The target is PTS sugar transporter subunit IIA, from bacteria.

Target sequence: MNLSEFMKEELIFLNVHVKDKEDLFKHIVDSMAEYRLIEEPASFLEELMQRENKASTFIGRGIALPHTRTLYVESPIIAFARLDNPISFSQNPQDAVRLVFLMGTPKSDPNTYLKILADLCAQLRDNDFRDQLMNVEERKQVLRMLAN

Starting antibody Fv, numbered sequentially along each chain: VH: EVQLQESGPSLVKPSQTLSLTCSVTGDSDIFSHLSWIRKFPGNKLEYMGYISYNGDTNYHPSLKSRISITRDTSKNQYYLQLNSVTTEDTATYYCARRRLRYWGQGTSVTVSS VL: DIVLTQSPATLSVTPGDSVSLSCRASQSVEPGLHWYQQKSHESPRLLIKYANKLESGIPSRFSGSGSGTDFTLSINSVETEDFGMYFCQQRYGRPTTFGGGTKLEIK

Computed backbone of the complex, before any changes:
Amino acid sequence: MNLSEFMKEELIFLNVHVKDKEDLFKHIVDSMAEYRLIEEPASFLEELMQRENKASTFIGRGIALPHTRTLYVESPIIAFARLDNPISFSQNPQDAVRLVFLMGTPKSDPNTYLKILADLCAQLRDNDFRDQLMNVEERKQVLRMLAN
Amino acid sequence: EVQLQESGPSLVKPSQTLSLTCSVTGDSDIFSHLSWIRKFPGNKLEYMGYISYNGDTNYHPSLKSRISITRDTSKNQYYLQLNSVTTEDTATYYCARRRLRYWGQGTSVTVSS
Amino acid sequence: DIVLTQSPATLSVTPGDSVSLSCRASQSVEPGLHWYQQKSHESPRLLIKYANKLESGIPSRFSGSGSGTDFTLSINSVETEDFGMYFCQQRYGRPTTFGGGTKLEIK
């Protein structure tokens, strides 16, 4: 599927410096609220944190996929962040994260959530794809990479 | 200050296709759905479906075989087609945006021979 | 489908009365329950979002409460412009559904 249809260039962050995952989530959620992509930003952030605390979304290879099925989005929204300073999404500091895809999907459409997550995970298994994400210098290039 | 205006025929014969247009002005948020809702005689509301900002559609299961929602992004217009109408499709039809925060005036459609 | 049952079907009141309108869902939809007003010859107007959050520009005499399956719209000191139809709506599950409505009319 074309994942770039769920992304805005303004939600692609290539040089993020944050102290922890909560700081990262707030940075992204504030941007989503600025562009009116979510309702109730504080509640949305709380859902993301609760979901992440329930079971870490770290999937290995420096990647985390924080997400929530929520009432606070009308359409699926994906943000991408590349971190200048790695942060831990688990209690193990060896599990440092550099690449983050943060997603909100409509609670009323569970099938779209599963399709997006499956397609994103399939693309992230490709070593070349991950290397391109680490080296990309333009936000529009990220959109082109996810349009496949 | 989103403004929506429905337009189309007020009378359609049974078995024909109902075609309506929603024209949208004043909306800078391109990520909102455009929804169609109808109100039957007797004040019953039915959510018919939506088209998303990327062109994906979702339809009420009871209408799925007969409904089509499309758009022309260059004109900021959205279209409803309902095939094979019957007198039970007589209703006031609305388009709505931003989680049903903004509604058009509605257009009354009668299905009659 | 998630069924929303509104009661009463009609409520006759005098301006100045305080009233409560009920919406019961066939399953939990909290907090995804919303309230609309529709006056004669007008389009529906959002009053309350997410069970208890007042929409911008709506008078403070309107309030929402409830949890789980049981929700209430309250109007403190009804004014003459408040007469009309009131609908609850859920977007928690698909398809999106509305309640059957409560008509608020002058006694």

All structures and binding outcomes described here are computed predictions rather than measurements.

## Round 1: VL Y50

With VL Y50→R, the predicted affinity of the binder falls. In the parent (the best design so far), this CDR-L2 tyrosine lies against target E39, E40, L71 and Y72, and hydrogen-bonds to E39 and the L71 backbone. The variant has no reliably modelled pose. Arginine could complement the glutamates, but its charge apparently cannot replace a ring that serves both polar and nonpolar neighbors. The parent stays.

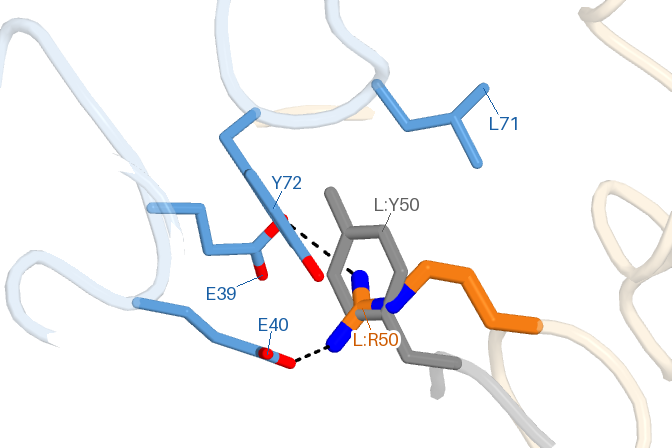
VL Y50→R near target E39, E40, L71 and Y72, with the old side chain gray, the new one orange and target residues blue. In every panel, a dashed line is a polar contact in that particular model; some don't hold up in repeat predictions, and the text doesn't count them.

## Round 2: VL Y92

The VL Y92→K variant's engagement with the target likely fades. The CDR-L3 tyrosine rests on target L71 and K107, while the lysine variant cannot be placed with confidence. Removing the ring and bringing a positive charge near K107 are both plausible costs. The mutation is dropped.

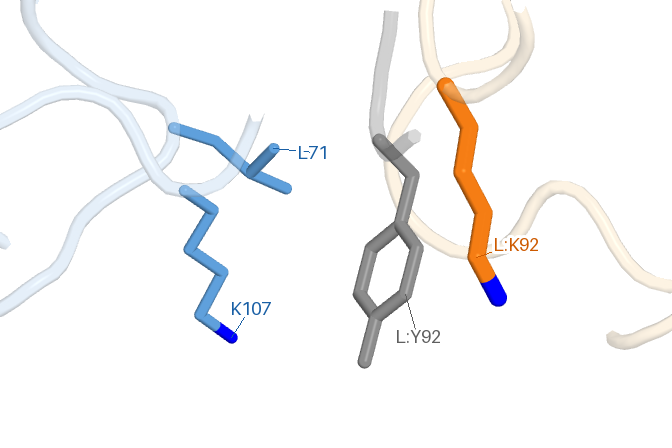
VL Y92→K beside target L71 and K107.

## Round 3: VL Y92

The VL Y92→L variant is predicted to lose affinity. Its pose is also uncertain. Since leucine is uncharged, repulsion cannot account for both losses at this position. A flat ring probably fits against target L71 and K107 better than an aliphatic chain does. Tyrosine is retained.

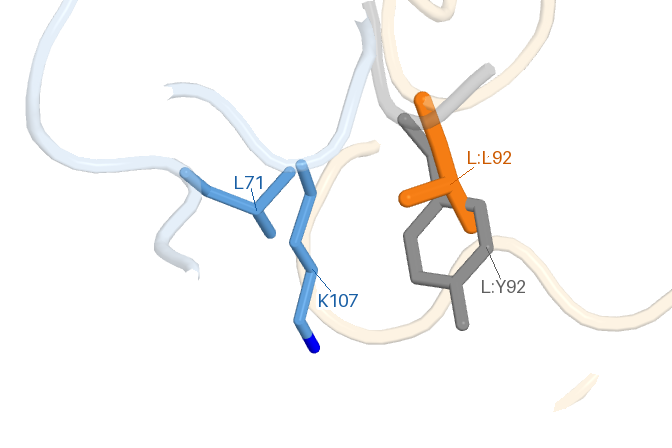
VL Y92→L beside target L71 and K107.

## Round 4: VH R101

With VH R101→I, the variant is expected to roughly match the parent as a binder. This CDR-H3 arginine has no consistent target contact in the parent, and isoleucine only grazes target E39. A salt bridge appears between VL R91 and E39 without evident benefit, and the parent is kept.

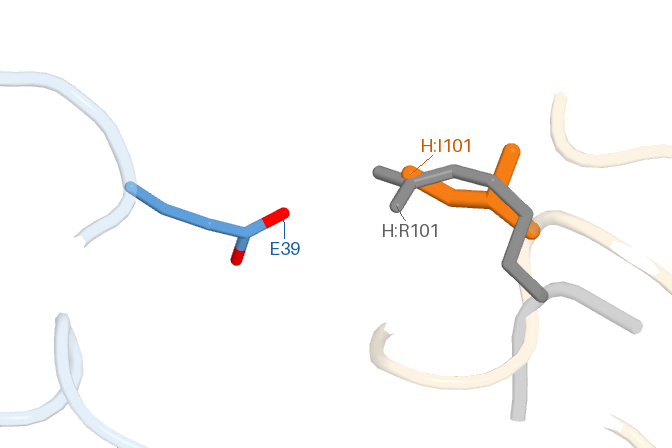
VH R101→I near target E39.

## Round 5: VH N54 and VL R94

The pair VH N54→M and VL R94→I underperforms the parent in predicted binding. In the parent, N54 of CDR-H2 touches and hydrogen-bonds to target E5. R94 of CDR-L3 lies along target S108 and D109, with a hydrogen bond to the S108 backbone and a salt bridge to D109. Neither hydrophobic replacement can supply those bonds, and no dependable pose emerges. The loss cannot be assigned to either mutation alone, and both are dropped.

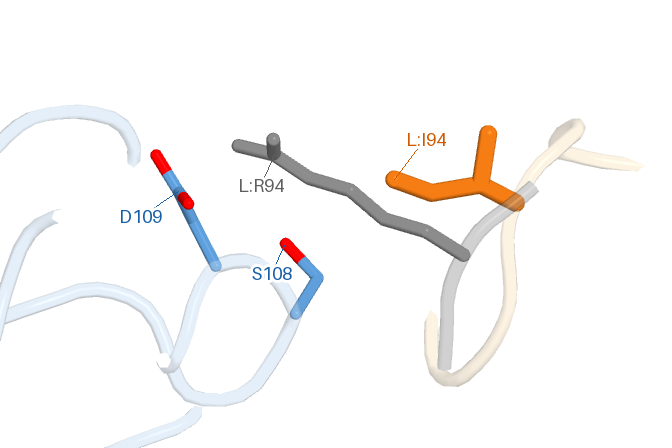
VL R94→I near target S108 and D109.

## Round 6: VL P31

When VL P31→V is made, predicted recognition of the target improves greatly. The CDR-L1 proline sits against target L71, whereas valine only brushes L71 and Y72. Next door, VL E30 gains packing and a salt bridge with target K107, while VH Y53 loses its packing on target E5. Valine's own contacts do not explain the gain. Removing proline's backbone constraint may let the loop bring E30 to K107. This variant becomes the parent.

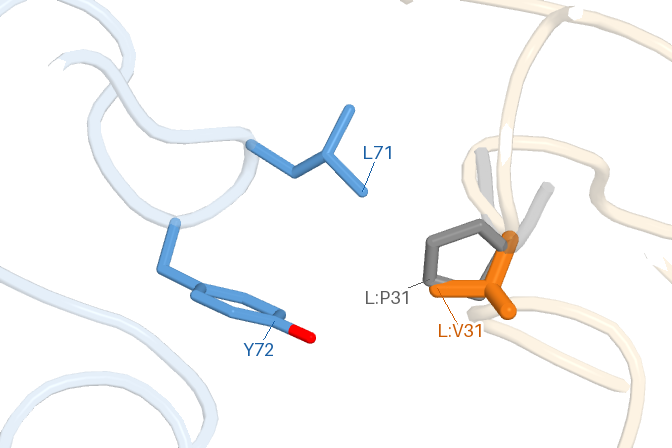
VL P31→V beside target L71 and Y72.

## Round 7: VL Y50

With VL Y50→L, predicted affinity falls sharply. In the new parent, the tyrosine still contacts target E39, E40, L71 and Y72 and hydrogen-bonds to E39. Leucine offers a nonpolar surface but no ring or hydroxyl, and the variant's position on the target is unresolved. Hydrophobicity alone seems insufficient here, and the parent stays.

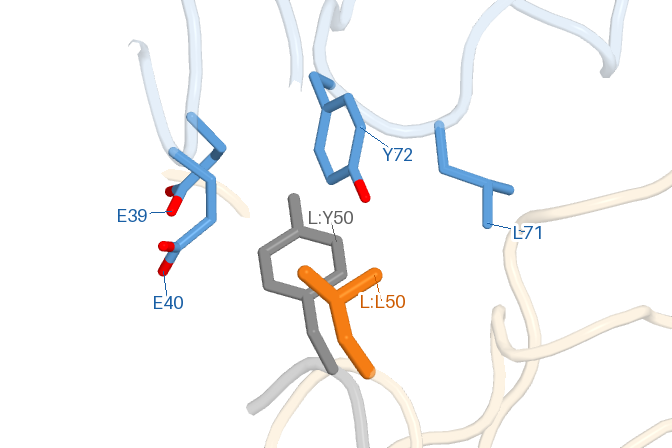
VL Y50→L near target E39, E40, L71 and Y72.

## Round 8: VH D29

The VH D29→E variant's engagement with the target likely remains steady. The CDR-H1 aspartate makes only glancing contact with target Y35 and R36, and the longer glutamate finds no lasting partner. VH Y53 regains its packing on target E5. A change that preserves charge at a peripheral position seems to matter little, and it is not carried forward.

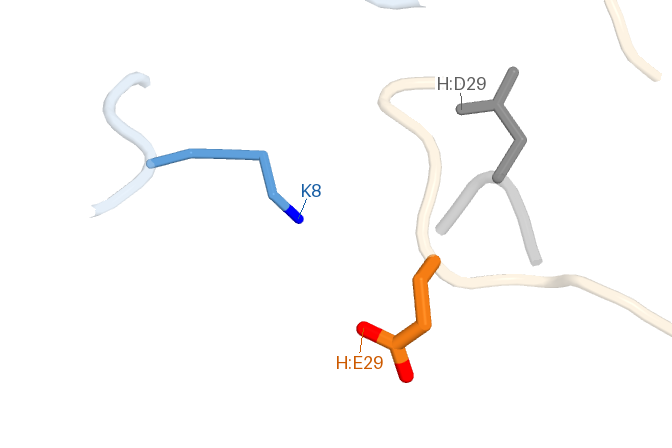
VH D29→E near target K8, with the old binder laid onto the new pose.

## Round 9: VL R91 and Y92

The variant with VL R91→Q and VL Y92→H is predicted to keep about the same affinity. In CDR-L3, R91 lightly touches target E39 and S108, and glutamine lightly touches L71 and S108. Histidine preserves Y92's packing on L71 but loses its K107 contact and its backbone hydrogen bond with S108. Elsewhere, VH Y53 regains contact with target E5 and VH R99 loses its salt bridge to E39. The result fits a preference for a ring at VL 92, although the paired mutation could mask a cost. Neither is adopted.

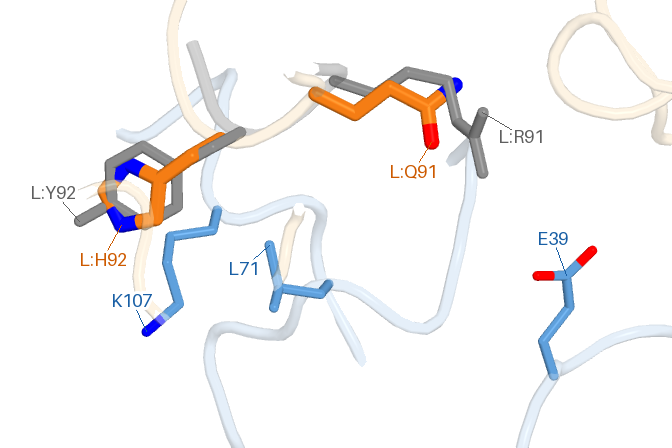
VL Y92→H and VL R91→Q near target E39, L71 and K107.

## Round 10: VL Y50

With VL Y50→N, the parent is expected to remain the better binder by a wide margin. Asparagine can form hydrogen bonds, but it is probably too small to span target E39, E40, L71 and Y72 as tyrosine does, and no credible pose results. Charged, aliphatic and small polar replacements have all lost ground here, suggesting that the site needs tyrosine's combination of ring and hydroxyl. The mutation is discarded.

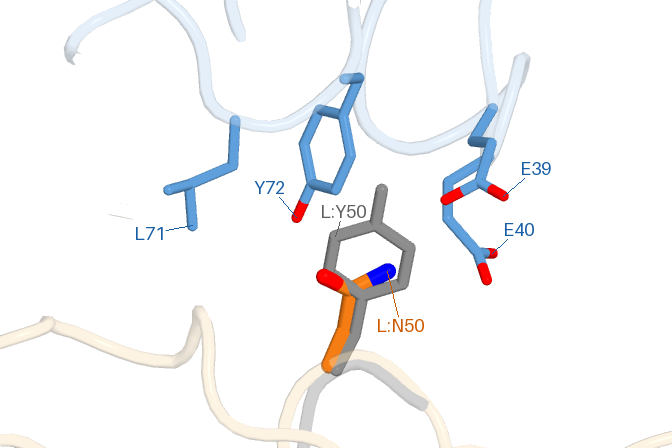
VL Y50→N near target E39, E40, L71 and Y72.

## Round 11: VH F31

VH F31→H about matches the parent in predicted binding. Both rings at this CDR-H1 position lie against target K8 and L37. The site appears to tolerate a more polar ring that covers the same residues, but it gives no advantage, and phenylalanine stays.

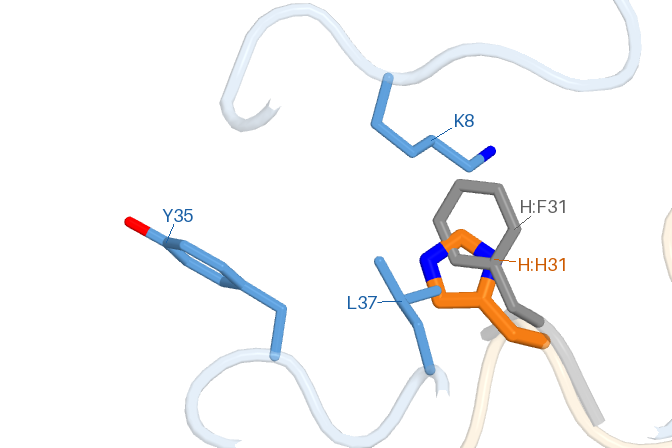
VH F31→H near target K8, Y35 and L37.

## Round 12: VH R99

When VH R99→F is made, predicted recognition of the target improves. The CDR-H3 arginine lies along target E39, V73 and E74, forming a salt bridge with E39 and a hydrogen bond to the Y72 backbone. Phenylalanine gives up both bonds, keeps the packing and extends it to Y72. The hydrogen bond from the binder's backbone to E74 persists. Despite the flanking glutamates, this spot seems to reward nonpolar coverage more than charge pairing. The variant becomes the parent.

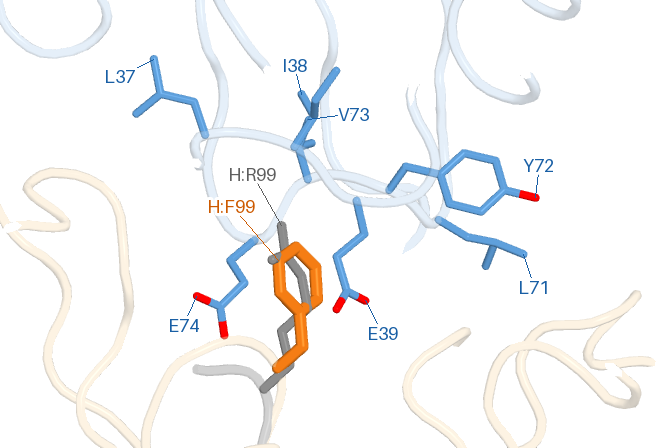
VH R99→F among target L37, I38, E39 and L71 to E74.

## Round 13: VH R98 and VL Y92

With VH R98→G and VL Y92→D, predicted affinity falls. R98 of CDR-H3 lies against target R36, so glycine removes a close pairing of like charges but also the packing, leaving a faint contact with E74. Aspartate at VL 92 still meets target L71 but loses the K107 contact and the backbone bond with S108, despite a charge that could attract K107. New contacts from VH F99 to target I38 and from VL R91 to E39 do not compensate. Losing the ring at VL 92 may contribute, but the mutations are not separated. Both are dropped.

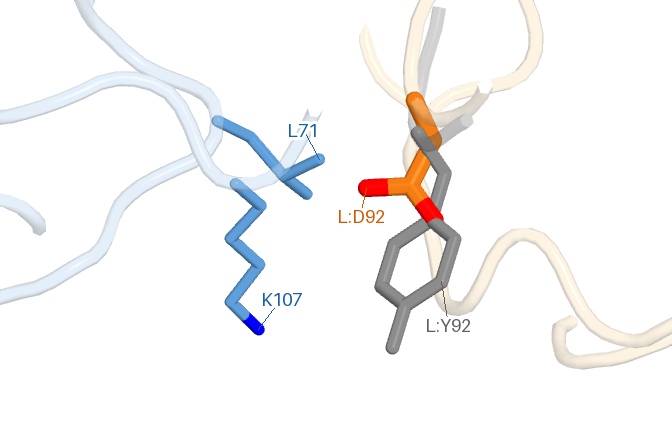
VL Y92→D beside target L71 and K107.

## Round 14: VH S32 and Y53

With VH S32→G and VH Y53→H, engagement with the target likely intensifies. Glycine in CDR-H1 gives up serine's hydrogen bond to target E74 and only skims E74 and S75. Histidine in CDR-H2 keeps tyrosine's hydrogen bond to the target E5 backbone but sheds its packing on E5 and S75. VH F99 now reaches target I38, and VL R91 forms a salt bridge with E39.

Smaller side chains may let the binder settle more closely. However, the same new contacts accompany the loss in round 13, so they do not explain the gain on their own. Neither mutation can be credited alone, and both pass into the new parent.

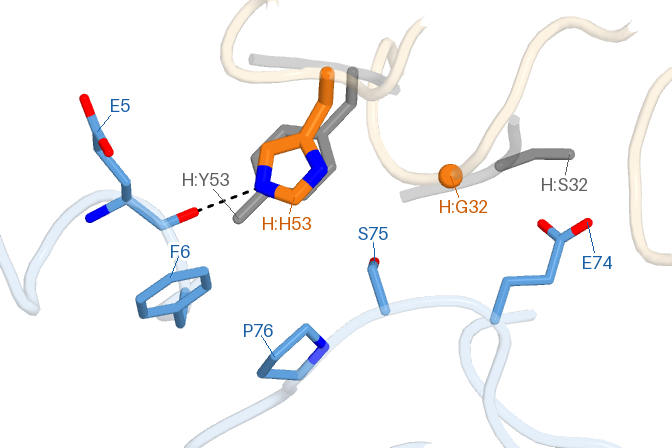
VH Y53→H and VH S32→G near target E5, F6, E74, S75 and P76.

## Round 15: VH F31 and F99

The variant with VH F31→D and VH F99→K is predicted to lose much of its affinity. In this parent, F31 covers target M7, K8, L37 and I77, while aspartate reaches only L37. Lysine at VH 99 forms a salt bridge with target E39 and keeps the contacts with E74, but loses phenylalanine's packing on I38, Y72 and V73. The salt bridges from VH D29 to target K8 and from VL R91 to E39 also disappear, as does the packing of VH N54 on E5. Lost nonpolar coverage is the likely cause, though each mutation's share is unknown. The parent stays.

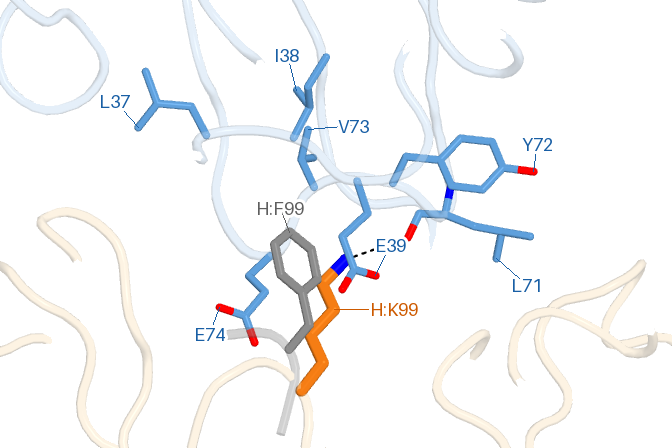
VH F99→K among target L37, I38, E39 and L71 to E74.

## Round 16: VL R94

With VL R94→N, the variant is expected to bind about as well as the parent. Asparagine barely reaches target S108, giving up arginine's packing, its hydrogen bond to the S108 backbone and its salt bridge with D109. These contacts appear dispensable in this parent, perhaps because they are exposed to solvent. That casts some suspicion on VH N54→M in round 5, although the parent and the VL 94 replacement differ there. The mutation is not adopted.

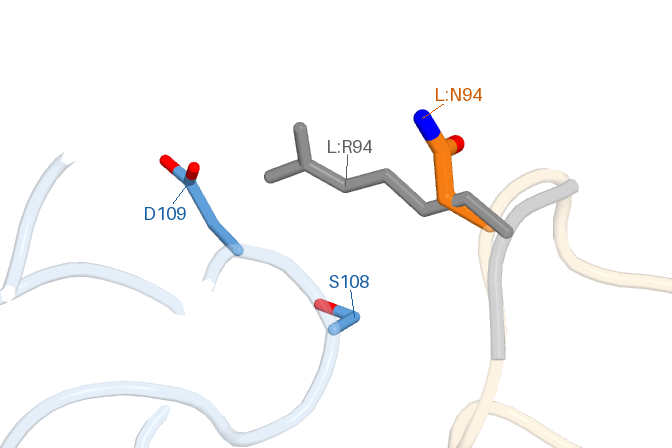
VL R94→N near target S108 and D109.

## The resulting design

The best design is the round 14 variant, carrying VL P31→V, VH R99→F, VH S32→G and VH Y53→H. It is predicted to bind far better than the starting Fv, with a confidently modelled interface.

Its sequence: VH: EVQLQESGPSLVKPSQTLSLTCSVTGDSDIFGHLSWIRKFPGNKLEYMGYISHNGDTNYHPSLKSRISITRDTSKNQYYLQLNSVTTEDTATYYCARRFLRYWGQGTSVTVSS VL: DIVLTQSPATLSVTPGDSVSLSCRASQSVEVGLHWYQQKSHESPRLLIKYANKLESGIPSRFSGSGSGTDFTLSINSVETEDFGMYFCQQRYGRPTTFGGGTKLEIK

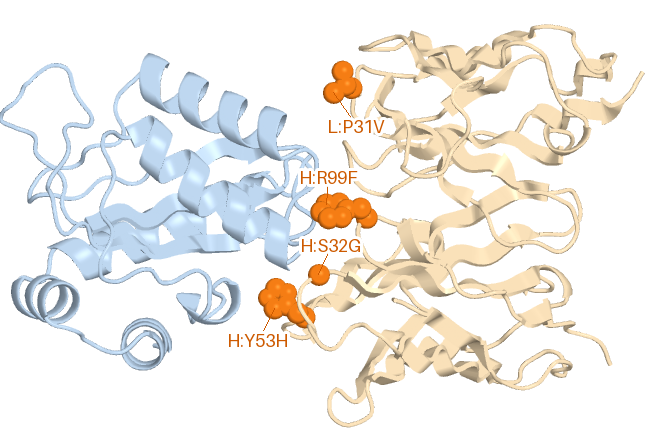
The whole final complex, with the target pale blue, the binder pale orange and side chains that differ from the start as orange spheres.

## What the target wants

The predictions favor aromatic side chains against the target loops around L37 to E40 and L71 to E74. VL 50 is best left as tyrosine, covering E39, E40, L71 and Y72 while hydrogen-bonding to E39. VH 99 favors phenylalanine over arginine, against I38, E39 and Y72 to E74. Rings also suit VH 31, against K8 and L37, and VL 92, against L71. Histidine appears tolerated at both, though at VL 92 it is tested only in a pair.

Around these positions, the predictions favor valine over proline at VL 31, with VL E30 reaching target K107, and the smaller pair of VH G32 and H53. Polar contacts in the best design include VH H33 with target E74, VH H53 and N54 with E5, and VH R101 and VL R91 with E39, although the need for each is not established.

The main change to avoid is trading an interface ring for a charged, aliphatic or small polar side chain, even beside an opposite charge on the target. Salt bridges alone are a poor guide, since predicted binding holds without the one to D109 and improves when VH 99 exchanges its bridge to E39 for broader packing.